# Substitutions in a minibinder against a Peptidase S74 domain-containing protein

The target was a Peptidase S74 domain-containing protein from Verrucomicrobiota bacterium.

Target sequence: MDRASEAILALQPVTFRYKKDLDPERLSQFGLVAEEVEKVSRDLVAYDDQGKPYSVRYEAVNAMLLNEFLKAHRKMEEQEANIAQLKATITKQEAVNAEQQKAMEAFAARLNEQAAQIQKMGAQLSAGRVRFAAASGLQASEFSTQIVTDNR

Starting minibinder: SPPLPPYVFSDKGIISPPGPPPRSPEEEARLRRAISEFRRQNPDGTAIELFDYLVRQGVLDESAALYDEVDR

All structures and binding effects described here were predicted by computation, not measured.

## The chain ends and loops

The first mutant changed binder Lys12 to His and Arg72 to Gln, and was a poorer predicted binder. Both loop residues had only grazed the target, Lys12 near its Val33 and Glu36, Arg72 near its Gln12 to Val14. Removing positive charge may have mattered, but the mutant could not be placed reliably. The starting sequence remained the working design.

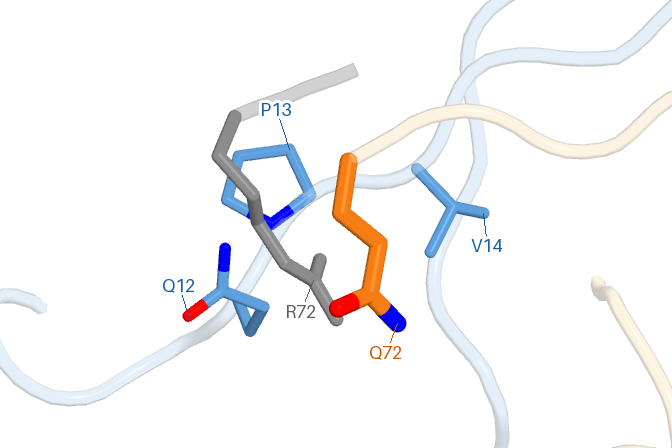
Binder Arg72 (gray) to Gln (orange), with target Gln12, Pro13 and Val14 (blue). Here and below, any dashes link polar atoms that lie close in one sampled model; the text counts only contacts that most of the models share.

Leu4 to Arg with Leu66 to Lys, both in loops, was predicted to strengthen binding. Arg4 kept leucine's packing on target Tyr18 and traded target Leu22 for a salt bridge to Asp23. Where Leu66 had hardly touched, Lys66 lay against target Lys19, Asp21 and Leu22, forming a backbone hydrogen bond with Lys19 and a salt bridge with Asp21. Positive charges plausibly suited this aspartate-bearing loop. Both substitutions entered the working design.

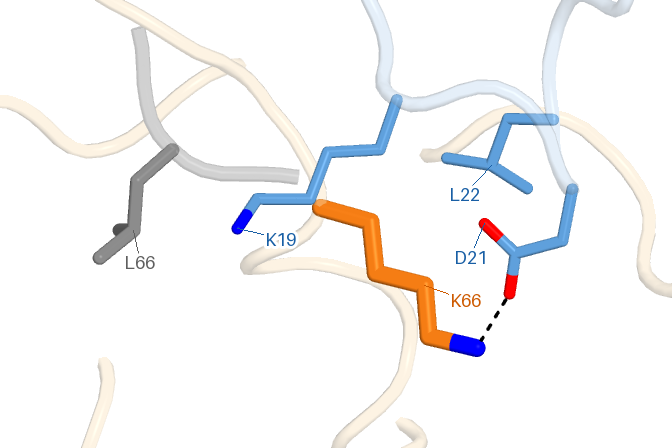
Binder Leu66 to Lys by target Lys19, Asp21 and Leu22, with the old binder overlaid on the new pose.

With the loop substitutions Pro2 to Lys, Pro21 to Ser and Arg23 to Glu, the modelled interaction got much stronger. Lys2 rested on target Leu22 as proline had, and binder positions 21 and 23 had no steady contact before or after. Some contacts elsewhere even disappeared, so the interface did not explain the gain. All three were carried forward.

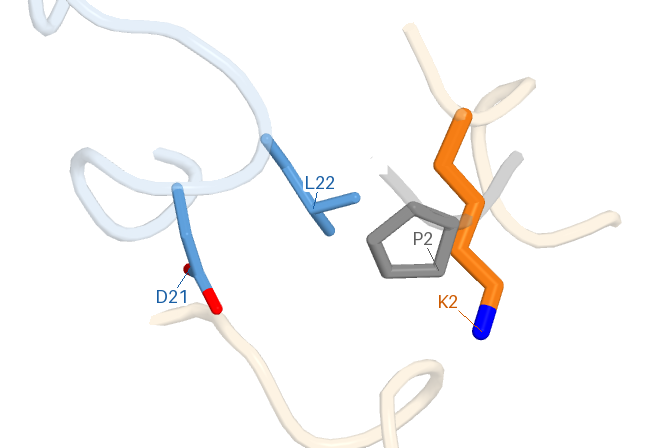
Binder Pro2 to Lys beside target Asp21 and Leu22.

## The helix and neighboring loops

Arg39 to Lys with Tyr67 to Phe was strongly disfavored by the calculation. From the helix, Arg39 had formed salt bridges with target Glu35 and Asp48 and hydrogen bonds to the backbone of target Lys52 and Pro53, while Tyr67, in the strand, only brushed the target. No reliable pose emerged. Lysine's single amino group probably could not serve as many partners as arginine's broad guanidinium.

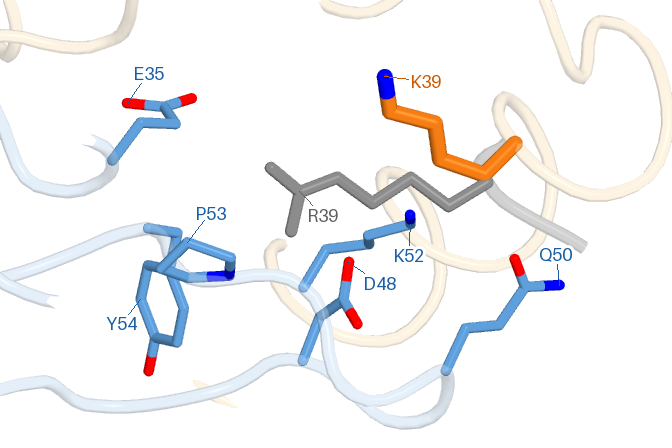
Binder Arg39 to Lys among target Glu35, Asp48, Lys52 and Pro53.

Tyr7 to Ile, Pro17 to Phe and Ile35 to Thr together gave a far poorer predicted binder. Tyr7 had packed on target Tyr54 and Ser55, hydrogen bonding to the latter, and helical Ile35 had lain against target Asp48 and Tyr54. Pro17 made only glancing contact. The new pose was uncertain, but shrinking two side chains around target Tyr54 may have been costly.

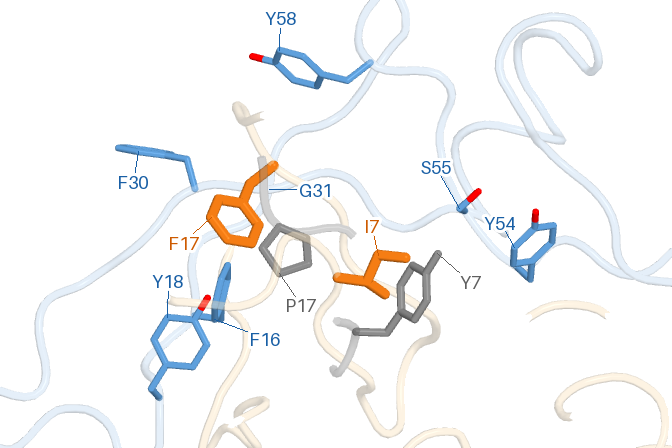
Binder Pro17 to Phe and Tyr7 to Ile, with target Phe16, Phe30, Tyr54 and Ser55.

Pairing Arg39 to Lys with Pro43 to Ala was predicted to weaken binding sharply, leaving no dependable pose. Pro43's backbone had hydrogen bonded to target Lys52, which alanine could also do in principle. Recurring with a different partner, the loss of Arg39 looked the likelier cause.

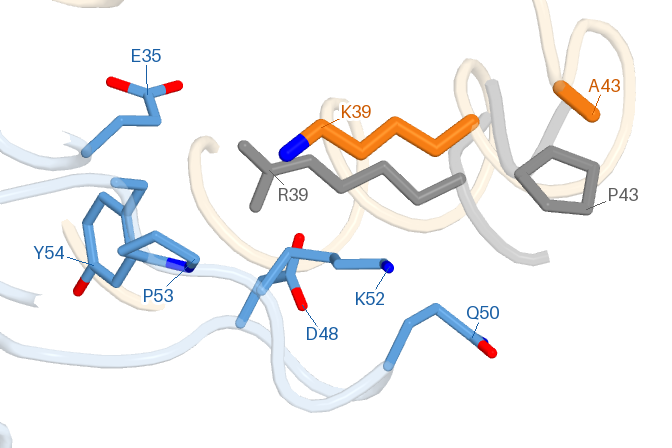
Binder Arg39 to Lys and Pro43 to Ala near target Glu35, Asp48 and Lys52.

The modelled interaction became much weaker with Ile14 to Glu, Pro18 to Leu and Arg40 to Leu. Ile14 had packed on target Tyr54, with backbone hydrogen bonds to target Ala34 and Glu35. Pro18 had touched target Tyr58, and Arg40 target Gln50. The mutant's placement was unresolved, though a carboxylate seemed ill suited to isoleucine's nonpolar contact.

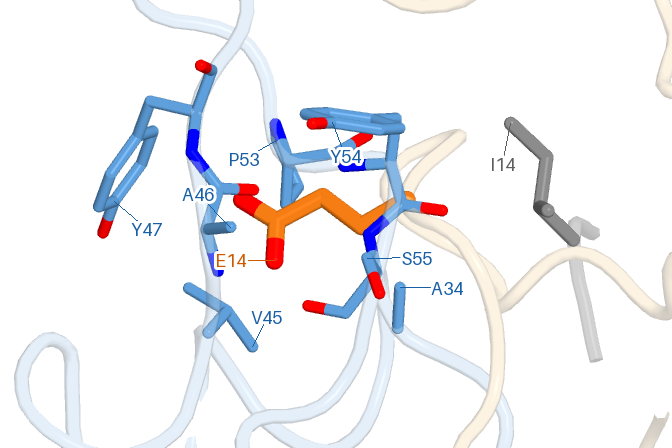
Binder Ile14 to Glu near target Ala34 and Tyr54, with the mutant overlaid on the earlier pose.

Arg32 to Glu, Ser36 to Asn and Lys66 to Pro were heavily disfavored as a set, with no trustworthy pose. On the helix, Arg32 had formed a salt bridge with target Asp49, and Ser36 had hydrogen bonded to that residue's backbone. Glutamate would be expected to repel the aspartate. Proline, with no charge or amide hydrogen, could also undo Lys66's bonds to target Asp21 and Lys19.

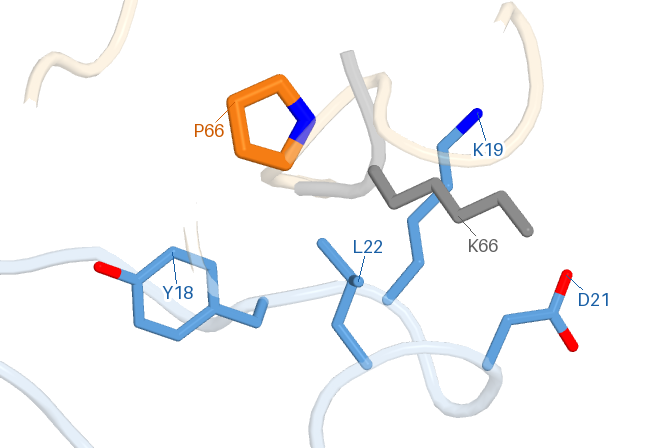
Binder Lys66 to Pro beside target Lys19, Asp21 and Leu22.

## The strand and contacts around target Asp49 and Tyr54

Ser36 to Ala plus Asp68 to Val made a much poorer predicted binder. Asp68, in the strand, had paired its backbone with target Arg17 and its charge with target Arg26. Although the pose was unsettled, valine could not supply that salt bridge, and alanine lacked serine's hydroxyl for bonding to target Asp49.

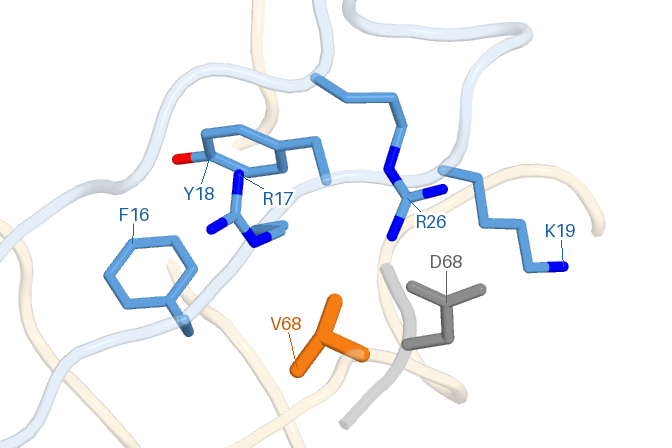
Binder Asp68 to Val near target Arg17 and Arg26.

Tyr7 to Glu, Val8 to Lys and Ser36 to Lys were predicted to weaken binding greatly. Tyr7 and Val8 had packed on target Tyr54 and Phe16, respectively, and charged replacements probably suited those rings poorly. Lys36 offered a complementary charge for target Asp48 and Asp49, but no convincing pose formed.

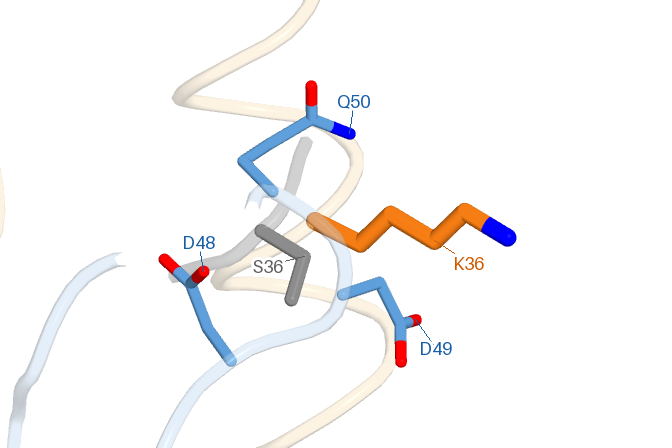
Binder Ser36 to Lys by target Asp48, Asp49 and Gln50, with the mutant overlaid on the earlier pose.

For Pro5 to Glu, Arg39 to Tyr and Ser63 to Phe, the calculation was strongly unfavorable and gave no firm placement. Pro5 had rested on target Tyr18, and Ser63 had skimmed target Leu22. Neutral tyrosine could not replace Arg39's salt bridges, again suggesting a need for arginine there.

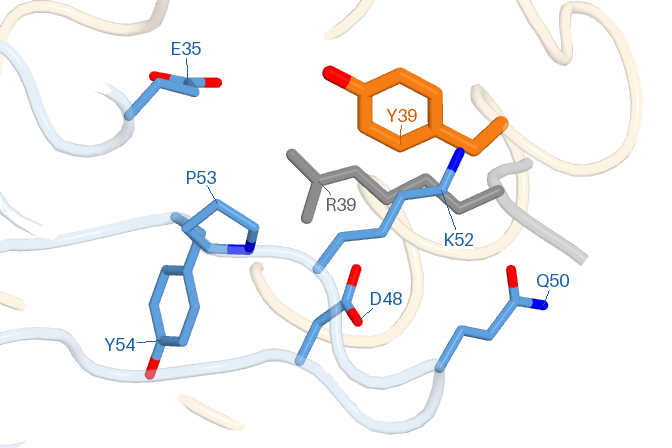
Binder Arg39 to Tyr among target Glu35, Asp48, Lys52 and Pro53.

Pro17 to Thr with Arg72 to Gln left predicted binding essentially unchanged. Thr17 packed on target Phe16, which proline had only grazed. Arg72 had by now acquired a salt bridge to target Glu36, and glutamine replaced it with a hydrogen bond while packing on target Val14. Binder Arg32 also regained a hydrogen bond to target Tyr47's backbone. Both positions seemed somewhat tolerant, but the working design stayed as it was.

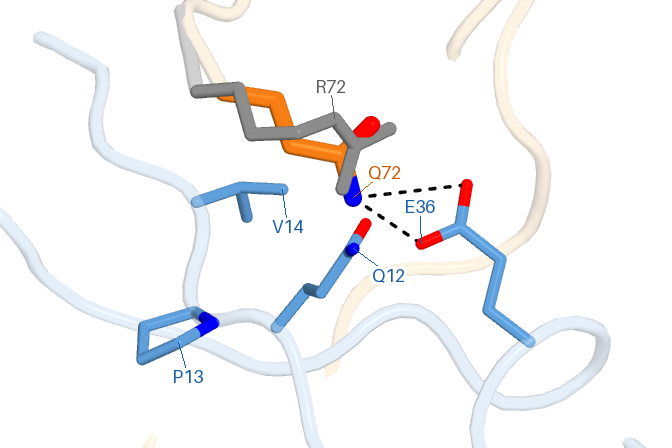
Binder Arg72 to Gln beside target Val14 and Glu36.

Tyr7 to Phe, Ile35 to Thr and Val70 to Ile made the modelled interaction far weaker, and the pose indeterminate. Phenylalanine kept the ring but lacked the hydroxyl for bonding to target Ser55. Threonine offered target Tyr54 less nonpolar surface, and isoleucine added bulk where Val70 had met target Val14. Any of these modest changes could have contributed.

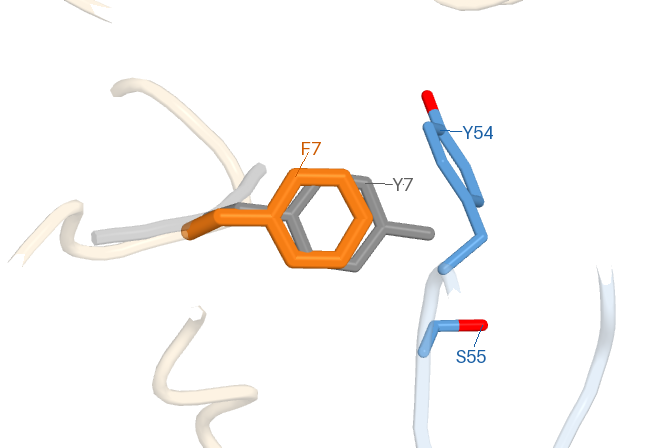
Binder Tyr7 to Phe beside target Tyr54 and Ser55.

## The aromatic surface and interface edges

Lys2 to Arg with Pro17 to Glu was a far poorer predicted binder, with no reliable placement. Arginine preserved the charge and long side chain beside target Leu22. Glutamate was more suspect, bringing charge to a site near target Phe16, Tyr18, Phe30 and Tyr58 where small, neutral threonine had been accepted.

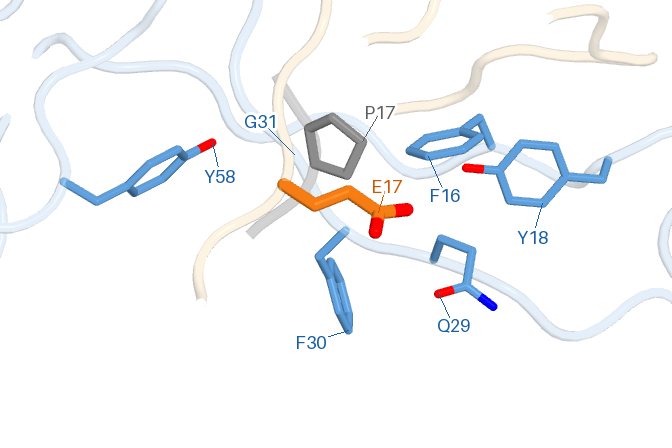
Binder Pro17 to Glu near target Phe16, Tyr18, Phe30 and Tyr58.

The calculation strongly disfavored Pro18 to Leu with Ser36 to Tyr. Leu18 kept proline's contact with target Tyr58 and added packing and a backbone hydrogen bond with target Phe30. Tyr36 lay on target Asp49 and Gln50 but lost serine's hydrogen bond. Elsewhere, binder Tyr7 and Glu28 lost hold of target Tyr54, and binder Ile15 of target Phe16. The larger side chains may have shifted the binder away from established contacts.

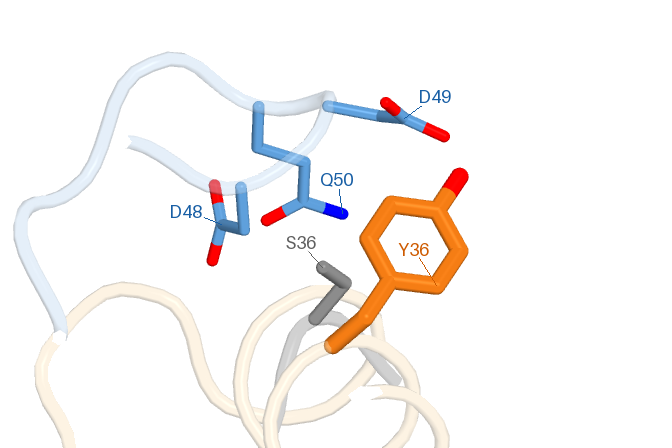
Binder Ser36 to Tyr beside target Asp48, Asp49 and Gln50.

Predicted binding weakened greatly with Pro5 to Phe and Tyr7 to Val. The new contacts could not be established, but valine had neither ring nor hydroxyl to offer target Tyr54 and Ser55. Replacing the proline against target Tyr18 may also have loosened the binder's loop.

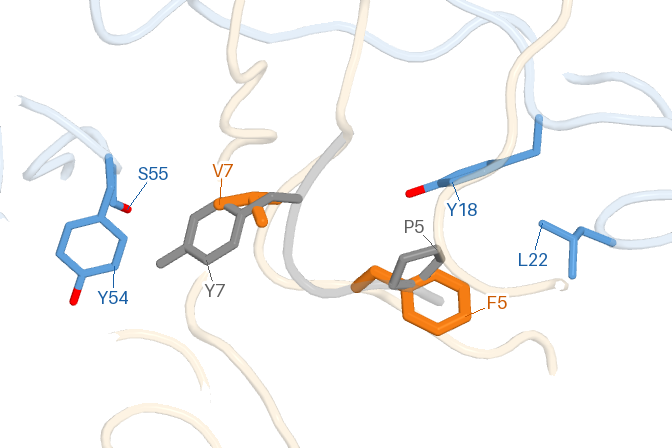
Binder Tyr7 to Val and Pro5 to Phe, with target Tyr18, Leu22, Tyr54 and Ser55.

Glu28 to Leu, Arg32 to Lys and Arg72 to Tyr gave a much weaker modelled interaction. On the helix, Leu28 lost glutamate's hydrogen bond to target Tyr54, and Lys32 kept its packing but lost the salt bridge to target Asp49. Tyr72 exchanged the salt bridge to target Glu36 for a hydrogen bond and packed on target Gln12 and Val14. That extra packing apparently did not offset the polar losses.

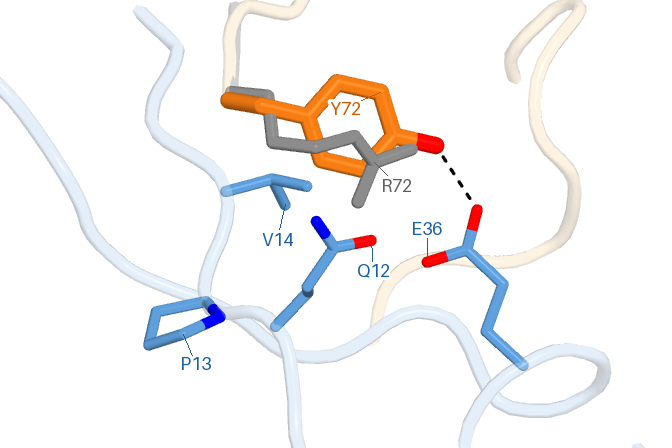
Binder Arg72 to Tyr beside target Gln12, Val14 and Glu36.

Glu28 to Val with Lys66 to Arg was predicted to weaken binding severely, and no secure pose was found. Arginine retained the charge facing target Asp21, though its shape may have fitted less well. Valine, which favors helices less than glutamate, could not hydrogen bond to target Tyr54.

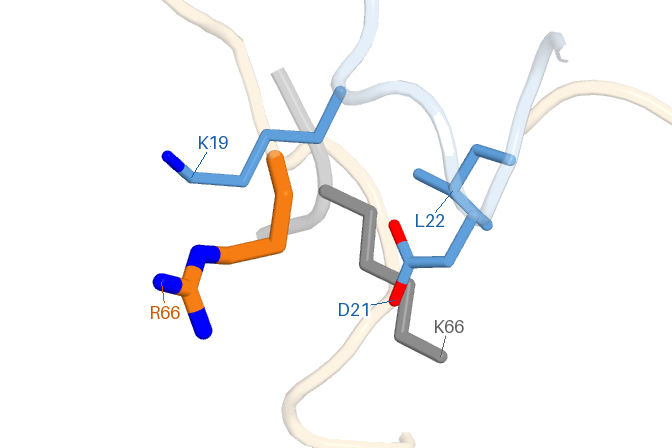
Binder Lys66 to Arg beside target Lys19, Asp21 and Leu22.

## What this target wants from a binder

The best design carried Lys2, Arg4, Ser21, Glu23 and Lys66, and was a far better predicted binder than the start, with a confidently modelled interface.

Final sequence: SKPRPPYVFSDKGIISPPGPSPESPEEEARLRRAISEFRRQNPDGTAIELFDYLVRQGVLDESAAKYDEVDR

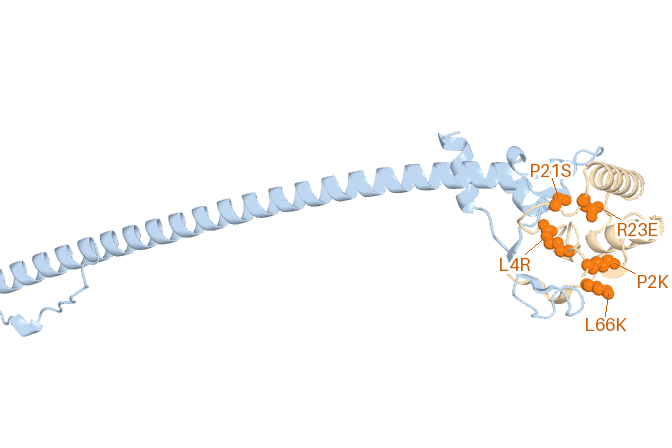
The final complex, with the target pale blue, the binder pale orange and side chains differing from the start as orange spheres.

Because substitutions came in groups, individual preferences remain inferences. The predictions favor a helix with arginine at positions 32 and 39 facing target Glu35, Asp48 and Asp49, and a small serine at 36. Around target Tyr54 and Ser55, they favor Tyr7 with its hydroxyl, nonpolar Ile14 and Ile35, and hydrogen-bonding Glu28. Binder Val8 and Ile15 supply nonpolar packing on target Phe16, while Ser16 and the strand anchor the target's backbone through hydrogen bonds. Complementary charges are also favored: binder Lys66 for target Asp21, and binder Asp68 for target Arg26.

The predictions argue against placing charges at binder positions 7, 8, 14 or 17, adding bulk at 36, or trading polar bonds for extra packing. Even swapping arginine for lysine in the helix appeared only in much poorer predicted binders.